The target was a DUF4404 family protein from Methylothermaceae, or possibly one domain of it.

Target sequence: MSEESKRRLSEGLARLQAELENLEADEATRQRLGDLARRVERQLEAGGEESHDSLLKELEAELLRFEVEHPRLTAILNDIMVALANMGI

Starting nanobody, numbered sequentially along the chain: QVQLVESGGGLVQAGGSLRLSCAASGRTFRYYIMGWFRQAPGKERESVAAITSIRGTTHYADSVKGRFTISRDNSKNTVYLQMNSLKPEDTAVYYCAAGRGASLSSPSDARYWGQGTQVTVSS

The predicted pose of the binder on its target:
């Protein structure tokens, strides 16, 4: 696991938080994405309470719901998932 | 790092078919939008087809709609382009590409490229 992967995850988190401020979506979607952002943040700080696989599966579920409807959010979530996968290696 | 290797190109008569394959390396393949571009002599590289990472939504250039089909098999880290009813104007070097996000409509959207495979359609 590298500092580069942590840096990329931190950058992805910041982009996600900024995108959520302007996201036009229903309250349930906003709450789920907000929760995912907090879980990503805990991965940067705590480093182990939740498995990367569990978080990856939830991020994939969100992409399944809106992958083509929100291009910027899709790119951000893809970057977060790649960073998480690389950290788990 | 993702490495992409194309295969399946060749010479084919007009009206014929070819299937291109793109083998990808790495555990993160499933998180990339994948697609095919092509470049004919003297022309700019253009998007042909793309398939999104999770949902598998497909996009095609107007010139190939109804003739080409893109698909992916994440268990084999492979993307395919089935090319039917080929025309001389389909002659080009075909490139596999990987990007992040929901679109591969421009070369600047691609992060990784393959080496290319030649497709030649004779009349």
């Amino acid at each position: 696991m590298s500092e580069e992967s942590k840096r990329r995850l931190s950058e992805g988190l910041a982009r996600l938080q900024a995108e959520l401020e302007n996201l036009e979506a229903d309250e349930a979607t906003r709450q789920r994405l907000g929760d995912l952002a907090r879980r990503v943040e805990r991965q940067l700080e705590a480093g182990g309470e939740e498995s990367h696989d569990s978080l990856l599966k939830e991020l994939e579920a969100e992409l399944l719901r809106f992958e083509v409807e929100h291009p910027r959010l899709t790119a951000i979530l893809n970057d977060i998932m790649v960073a998480l996968a690389n950290m788990g290696i | 790092q993702v490495q992409l290797v194309e295969s399946g190109g060749g010479l084919v008569q007009a009206g014929g078919s070819l299937r291109l394959s793109c083998a990808a390396s790495g555990r993160t393949f499933r998180y990339y939008i994948m697609g095919w571009f092509r470049q004919a002599p003297g022309k700019e590289r253009e998007s042909v087809a793309a398939i999104t990472s999770i949902r598998g939504t497909t996009h095609y250039a107007d010139s190939v709609k109804g003739r080409f089909t893109i698909s992916r098999d994440n268990s084999k880290n492979t993307v395919y382009l089935q090319m039917n009813s080929l025309k001389p104007e389909d002659t080009a070097v075909y490139y596999c590409a990987a990007g992040r996000g929901a679109s591969l409509s421009s070369p600047s959207d691609a992060r990784y490229w393959g080496q290319g495979t030649q497709v030649t359609v004779s009349s």

All structures and binding effects described here were computed rather than measured.

## Arg100 to Leu

In silico, swapping the binder's Arg100 to Leu in CDR3 improved affinity over the starting design. Arginine had formed a salt bridge with the target's Asp79, but also lay near the like charge of the target's Arg8. Leucine packed against the target's Asn78 and Asp79, and its backbone hydrogen-bonded to Asn78 while the binder's Gly101 lost its own bond there. Relief from repulsion and added packing may have outweighed the lost salt bridge. This variant became the incumbent.

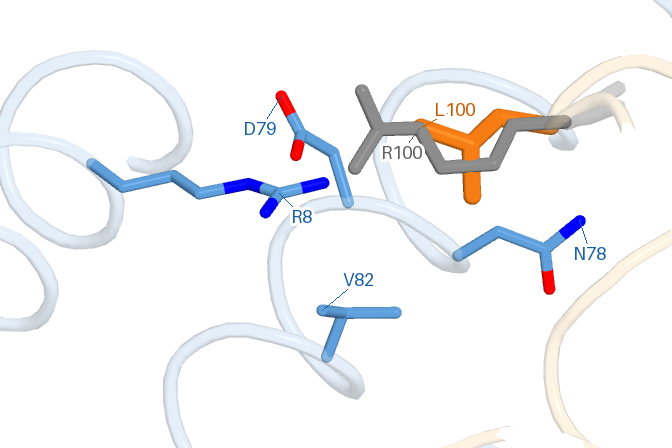
Arg100 to Leu near the target's Arg8, Asn78, Asp79 and Val82, with the old side chain gray, the new one orange and target residues blue. Throughout, dashed lines are the polar contacts of just the one model drawn; the text counts only contacts that most of the models share.

## Arg55 to Gln

For Arg55 to Gln, in the binder's CDR2, predicted binding held about steady. Glutamine gave up a salt bridge with the target's Glu69, but still packed on Leu64 and Glu67 and kept the backbone bond to Glu67. Its hydrogen bonding to the target's backbone shifted from Leu64 and Arg65 to Leu63 and Leu64. The charge therefore seemed dispensable. The incumbent kept Arg55.

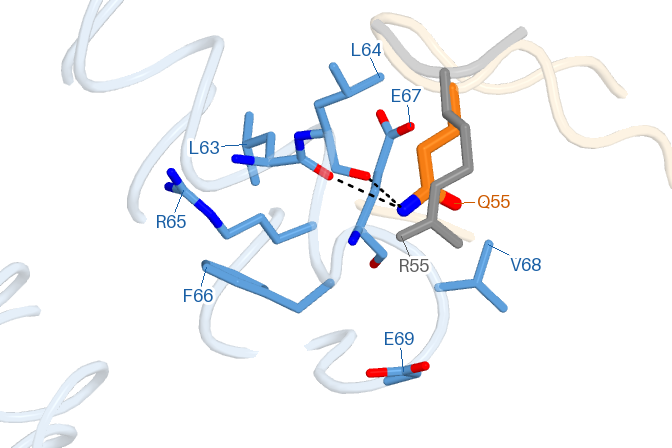
Arg55 to Gln beside the target's stretch from Leu63 to Glu69.

## Ser53 to Ala

The Ser53 to Ala variant, also altered in CDR2, was predicted to bind more strongly. Losing the hydroxyl removed a side-chain hydrogen bond to the target's Glu67, but the backbone bond to that residue remained, and the binder's Gly101 regained its bond to the target's Asn78. A hydroxyl must shed water to bind, and this one may not have repaid that cost. The new incumbent carried Ala53 and Leu100.

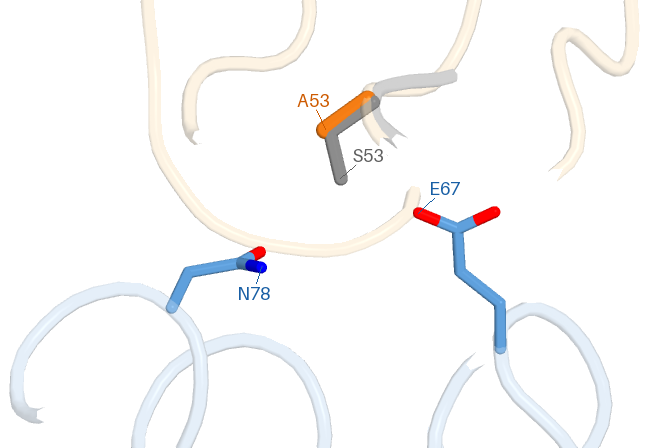
Ser53 to Ala with the target's Glu67 and Asn78.

## Gly101 to Ala

Gly101 to Ala, in the binder's CDR3, greatly impaired modelled binding. Glycine's backbone had hydrogen-bonded to the target's Asn78, whereas alanine only grazed Ala75 and Asn78. Even a methyl group may have been too much here, either crowding the target helix or disfavoring a backbone shape that glycine adopts easily. Gly101 stayed.

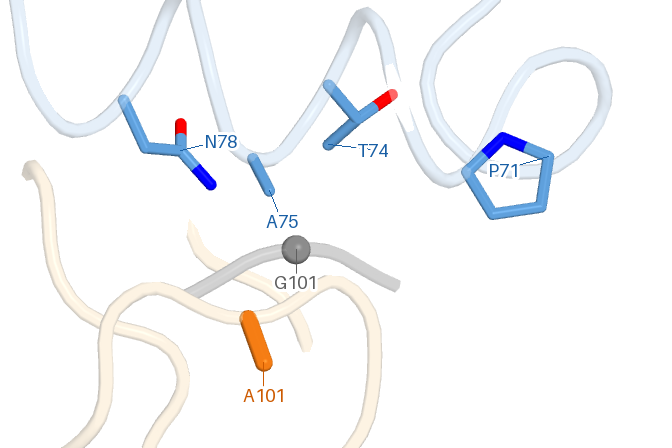
Gly101 to Ala near the target's Pro71, Thr74, Ala75 and Asn78.

## Ile33 to Gly

With the binder's Ile33 swapped to Gly in CDR1, computed affinity declined relative to the incumbent. Neither residue made lasting contact with the target, yet the binder's Gly101 lost its bond to the target's Asn78. The effect was presumably indirect, with isoleucine helping to support the binding loops. The swap was dropped.

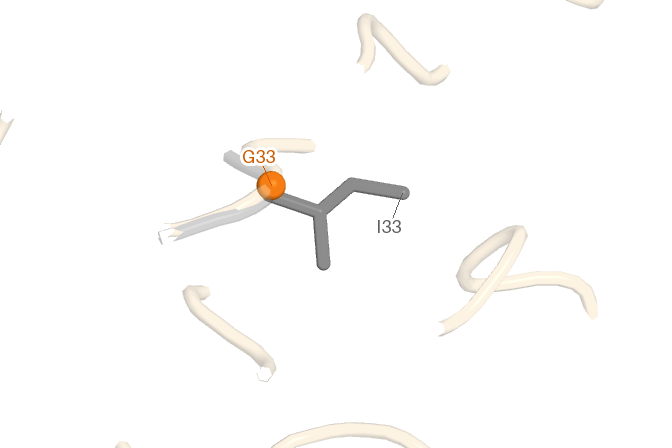
Ile33 to Gly, with no target residue close enough to be drawn.

## Ile54 to Gln

For Ile54 to Gln, in the binder's CDR2, predicted binding was lower. Both residues packed against the target's Glu60, Leu63, Leu64 and Glu67 and made a backbone bond to Glu67. In CDR3, the bond to the target's Asn78 passed from Gly101 to Leu100, and Ala102 gained contact with the target's Thr74. With local contacts so similar, the likely cost was placing a polar amide against the target's leucines. Ile54 was retained.

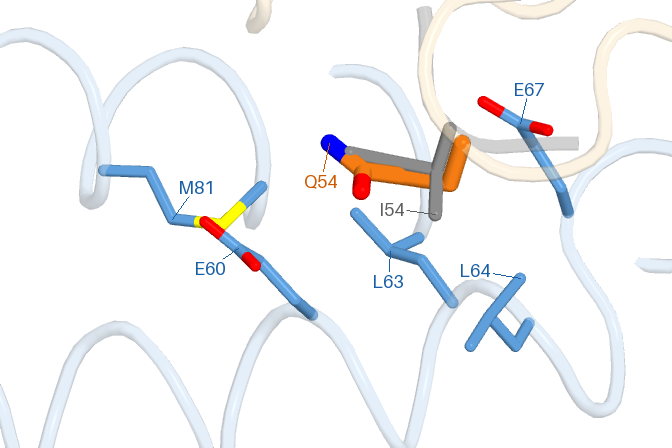
Ile54 to Gln among the target's Glu60, Leu63, Leu64, Glu67 and Met81.

## Ser103 to Thr

The Ser103 to Thr variant was expected to bind about as strongly as the incumbent. This CDR3 position had no persistent contact with the target before or after, so the extra methyl group apparently had little to gain or disturb. The incumbent was unchanged.

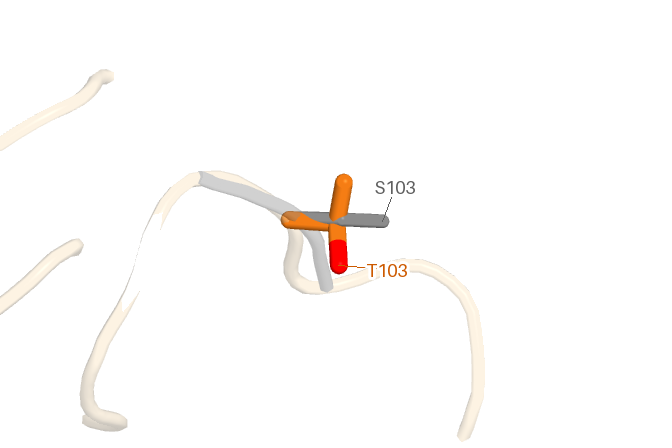
Ser103 to Thr, with no target residue near enough to appear.

## Tyr31 to Lys

Tyr31 to Lys, in the binder's CDR1, severely weakened predicted binding. Tyrosine had lain against the target's Leu56, Glu60, Met81, Val82 and Ala85, a mostly nonpolar helical surface. With lysine, the complex could not be modelled reliably. A thin, charged chain was probably a poor substitute for a broad aromatic ring, even with an acidic residue nearby. Tyr31 stayed.

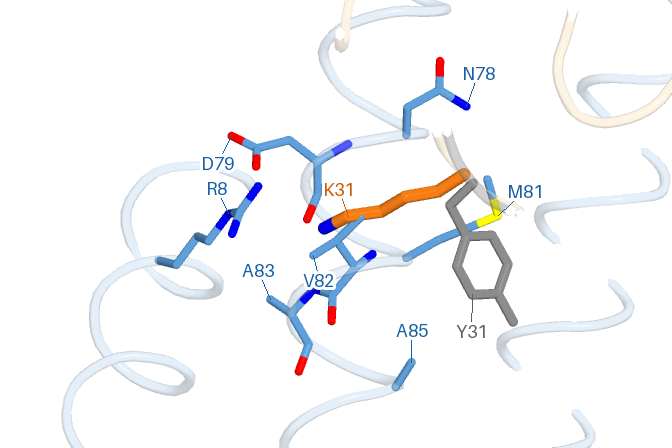
Tyr31 to Lys, laid onto the earlier design's pose, with target residues including Asn78, Met81, Val82 and Ala85.

## Leu100 to Gln

In silico, the Leu100 to Gln variant's affinity fell far below the incumbent's. Leucine had packed against the target's Ala75, Asn78 and Asp79, and glutamine traded all of this for a hydrogen bond to Asp79. As with the original arginine, a polar link to that aspartate seemed to be worth less than nonpolar packing on the helix. The swap was discarded.

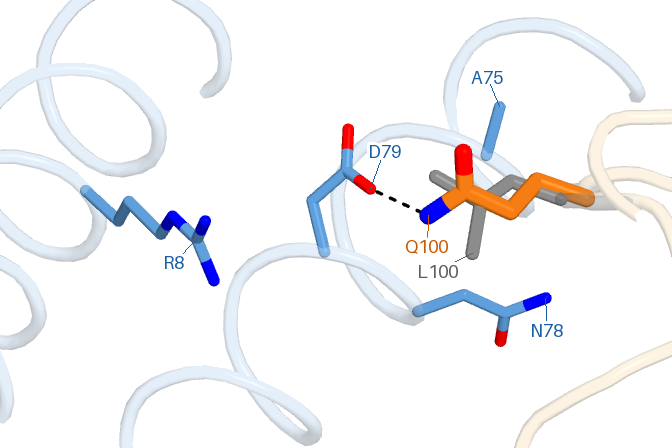
Leu100 to Gln near the target's Arg8, Ala75, Asn78 and Asp79.

## Ile54 to Arg

For the binder's Ile54 to Arg, modelled binding was much lower. Isoleucine had nestled among the target's Glu60, Leu63, Leu64 and Glu67, but the arginine variant yielded no trustworthy arrangement of the two proteins. The glutamates might have seemed to invite a positive charge. Taken with the glutamine result, however, this suggested that the site's hydrophobic character mattered more. The incumbent kept Ile54.

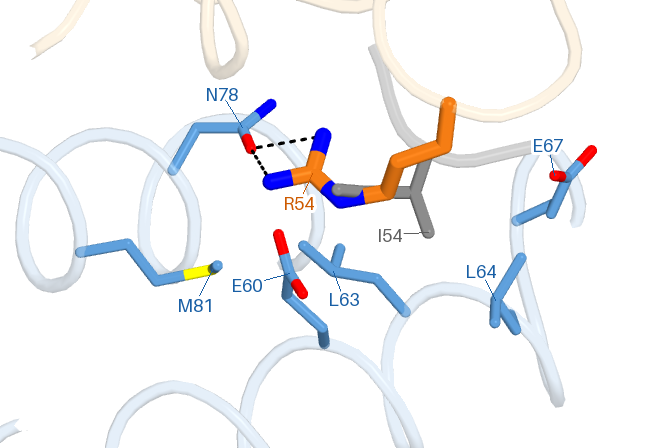
Ile54 to Arg with the target's Glu60, Leu63, Leu64, Glu67, Asn78 and Met81.

## Arg30 to Glu

The Arg30 to Glu variant, altered in CDR1, was predicted to bind far less strongly. Arginine had formed a salt bridge with the target's Glu60, and after the swap the binder's placement was uncertain. Reversing the charge would be expected to turn that attraction into repulsion, although this swap could not separate the lost bridge from the added negative charge. Arg30 was retained.

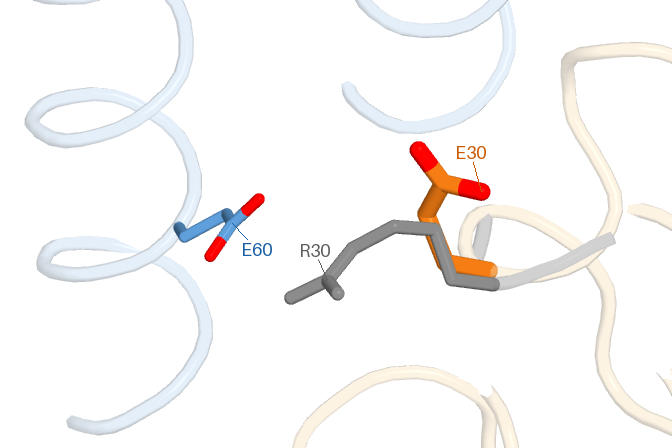
Arg30 to Glu, laid onto the earlier design's pose, beside the target's Glu60.

## Tyr32 to Gly

Tyr32 to Gly, in the binder's CDR1, sharply reduced computed binding. Tyrosine had rested on the target's Val82, while the glycine variant produced no dependable model of the complex. Removing the side chain would have uncovered that nonpolar spot and may also have loosened the loop. The swap was not carried forward.

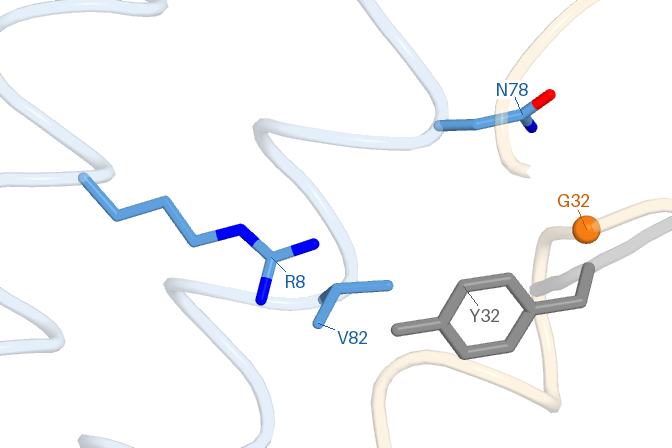
Tyr32 to Gly, laid onto the earlier design's pose, with the target's Arg8, Asn78 and Val82.

## Tyr32 to Ser

With the binder's Tyr32 swapped to Ser, predicted affinity dropped far below the incumbent's. Again, no convincing complex emerged. Serine is less flexible than glycine and has a hydroxyl as tyrosine does, but it is too short to cover the target's Val82 in the same way. Together, the swaps pointed to the ring's bulk as the important feature. Tyr32 stayed.

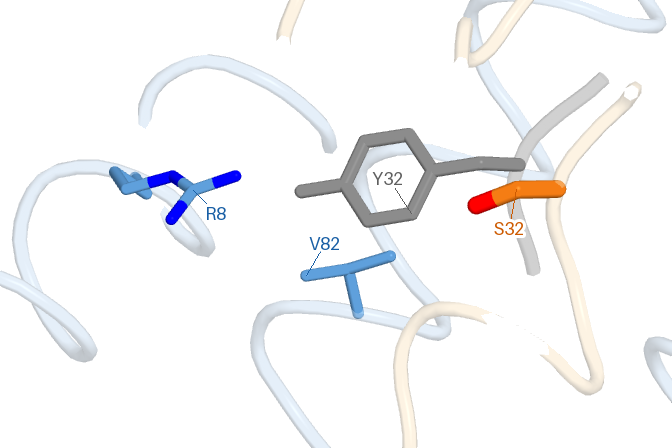
Tyr32 to Ser near the target's Arg8 and Val82.

## Arg27 to Leu

For Arg27 to Leu, in the binder's CDR1, expected binding was far lower. Arginine had leaned on Ile89 at the target's C-terminal end, whereas leucine found no lasting partner. The binder's Tyr31 gained a hydrogen bond to the target's Glu60, but packing was lost between the binder's Thr28, Tyr31 and Leu100 and the target's Val82, Ala85 and Asn78, respectively. These scattered changes suggested a shift in how the loops sat. The incumbent stood.

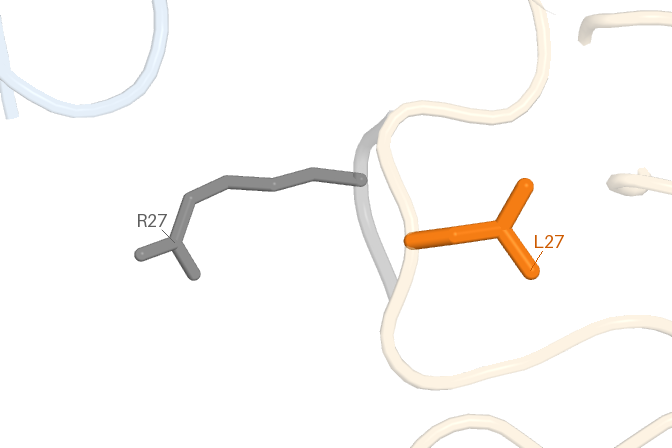
Arg27 to Leu, with the old binder laid onto the new pose and no target residue close enough to be drawn.

## Thr52 to Ile

The Thr52 to Ile variant, altered in CDR2, was predicted to bind much less strongly. Threonine had both packed against and hydrogen-bonded to the target's Glu67. With isoleucine, the binding geometry could not be established. This swap replaces a hydroxyl with a larger nonpolar group, which may have crowded the glutamate and deprived it of a partner. Unlike the hydroxyl at position 53, this one seemed useful, and Thr52 was kept.

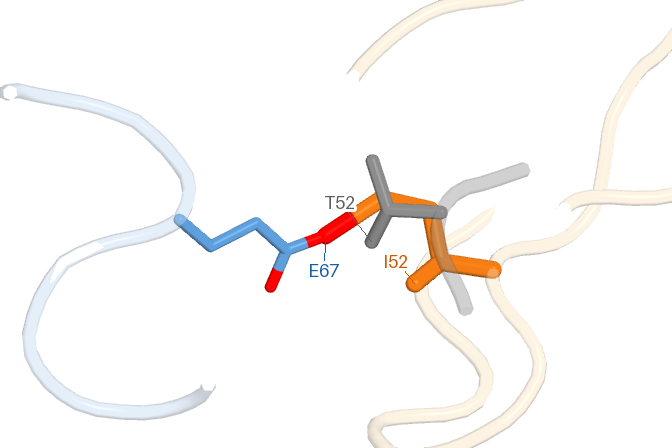
Thr52 to Ile beside the target's Glu67.

## Ile33 to Pro

The binder's Ile33 to Pro swap heavily impaired modelled binding. Isoleucine had no regular target contact to lose, so the interface did not explain why the variant lacked a credible bound position. Proline restricts the backbone and cannot donate a backbone hydrogen bond, which may have distorted the end of CDR1. As with glycine, the result suggested a structural role for Ile33, which stayed.

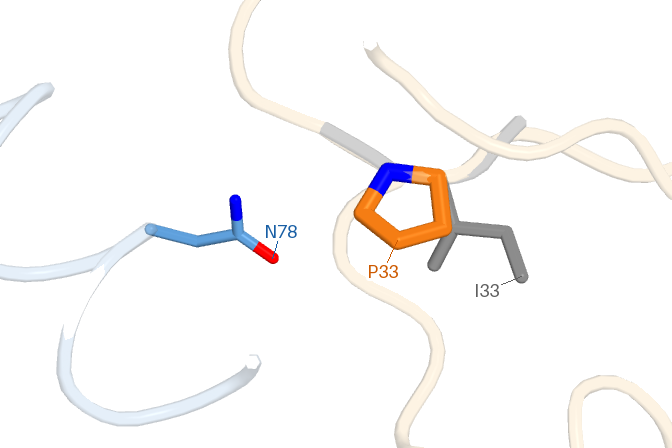
Ile33 to Pro, laid onto the earlier design's pose, with the target's Asn78.

## Leu100 to Val

In silico, the Leu100 to Val variant's affinity improved greatly over the incumbent's. Valine kept the packing on the target's Ala75 and Asn78 but no longer lay against Asp79. The binder's Arg111 also came near the like charge of the target's Arg15, so the contacts alone did not explain the gain. Plausibly, a compact nonpolar side chain fitted the helix without pressing on the charged aspartate, which would agree with the poorer results for arginine and glutamine. This variant, carrying Ala53 and Val100, became the incumbent.

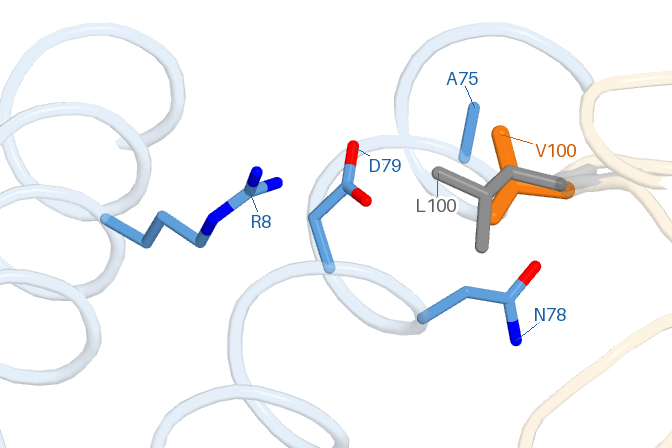
Leu100 to Val near the target's Arg8, Ala75, Asn78 and Asp79.

## Arg27 to Asp

For the binder's Arg27 to Asp, predicted binding was much lower. In the incumbent, arginine only brushed the target's Ala85, Gly88 and Ile89, and aspartate made no sustained contact. The binder's Arg111 now lay near the target's Arg8 instead of Arg15. These small changes hardly accounted for the loss. Since leucine had also fared badly, arginine's length or charge may have mattered in ways the contacts did not show. Arg27 was retained.

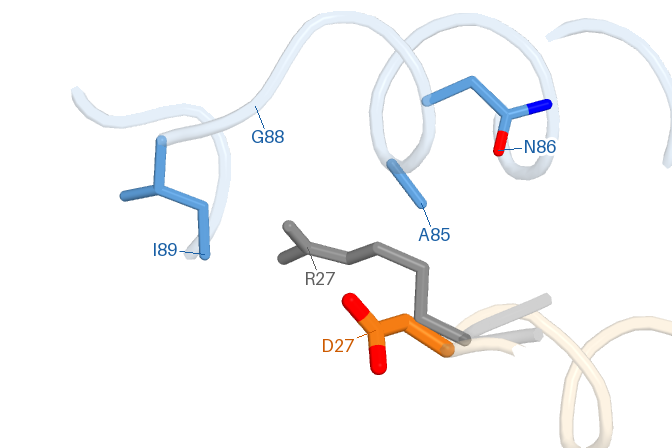
Arg27 to Asp with the target's Ala85, Asn86, Gly88 and Ile89.

## What the predictions favored

The best design overall differed from the start by Ser53 to Ala and Arg100 to Val. It was predicted to bind far better than the starting nanobody, with a confidently modelled interface.

Final sequence: QVQLVESGGGLVQAGGSLRLSCAASGRTFRYYIMGWFRQAPGKERESVAAITAIRGTTHYADSVKGRFTISRDNSKNTVYLQMNSLKPEDTAVYYCAAGVGASLSSPSDARYWGQGTQVTVSS

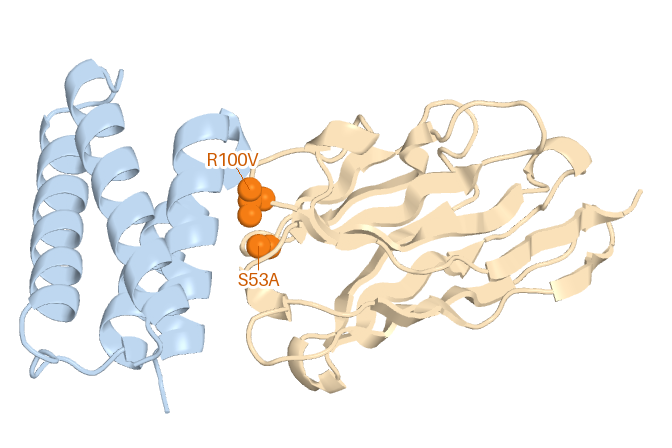
The final complex, with the target pale blue, the binder pale orange and the side chains that differ from the start as orange spheres.

The predictions favored covering the target's helices with well-fitted hydrophobic side chains. In the binder's CDR1, that meant aromatic rings: Tyr31 over the target's Leu56, Met81 and Ala85, and Tyr32 on its Val82. In CDR2, it meant Ile54 against the target's Leu63, Leu64 and Met81. In CDR3, it meant a compact nonpolar residue at position 100, with valine the best of those tried, against the target's Ala75 and Asn78, followed by Gly101 bonding to Asn78 through its backbone.

Polar contacts were favored selectively. The binder's Arg30 paired with the target's Glu60, while the target's Glu67 was held by the binder's Thr52 and the backbone of binder positions 53 to 55. Alanine was preferred to serine at 53, and Gln55 and Thr103 were tolerated.

The predictions argued against polar or charged replacements at binder positions 31, 54 and 100, small residues at 32, added bulk at 52 or 101, and a negative charge at 30. They also favored leaving the binder's Arg27 and Ile33 in place, even though these made little or no contact with the target.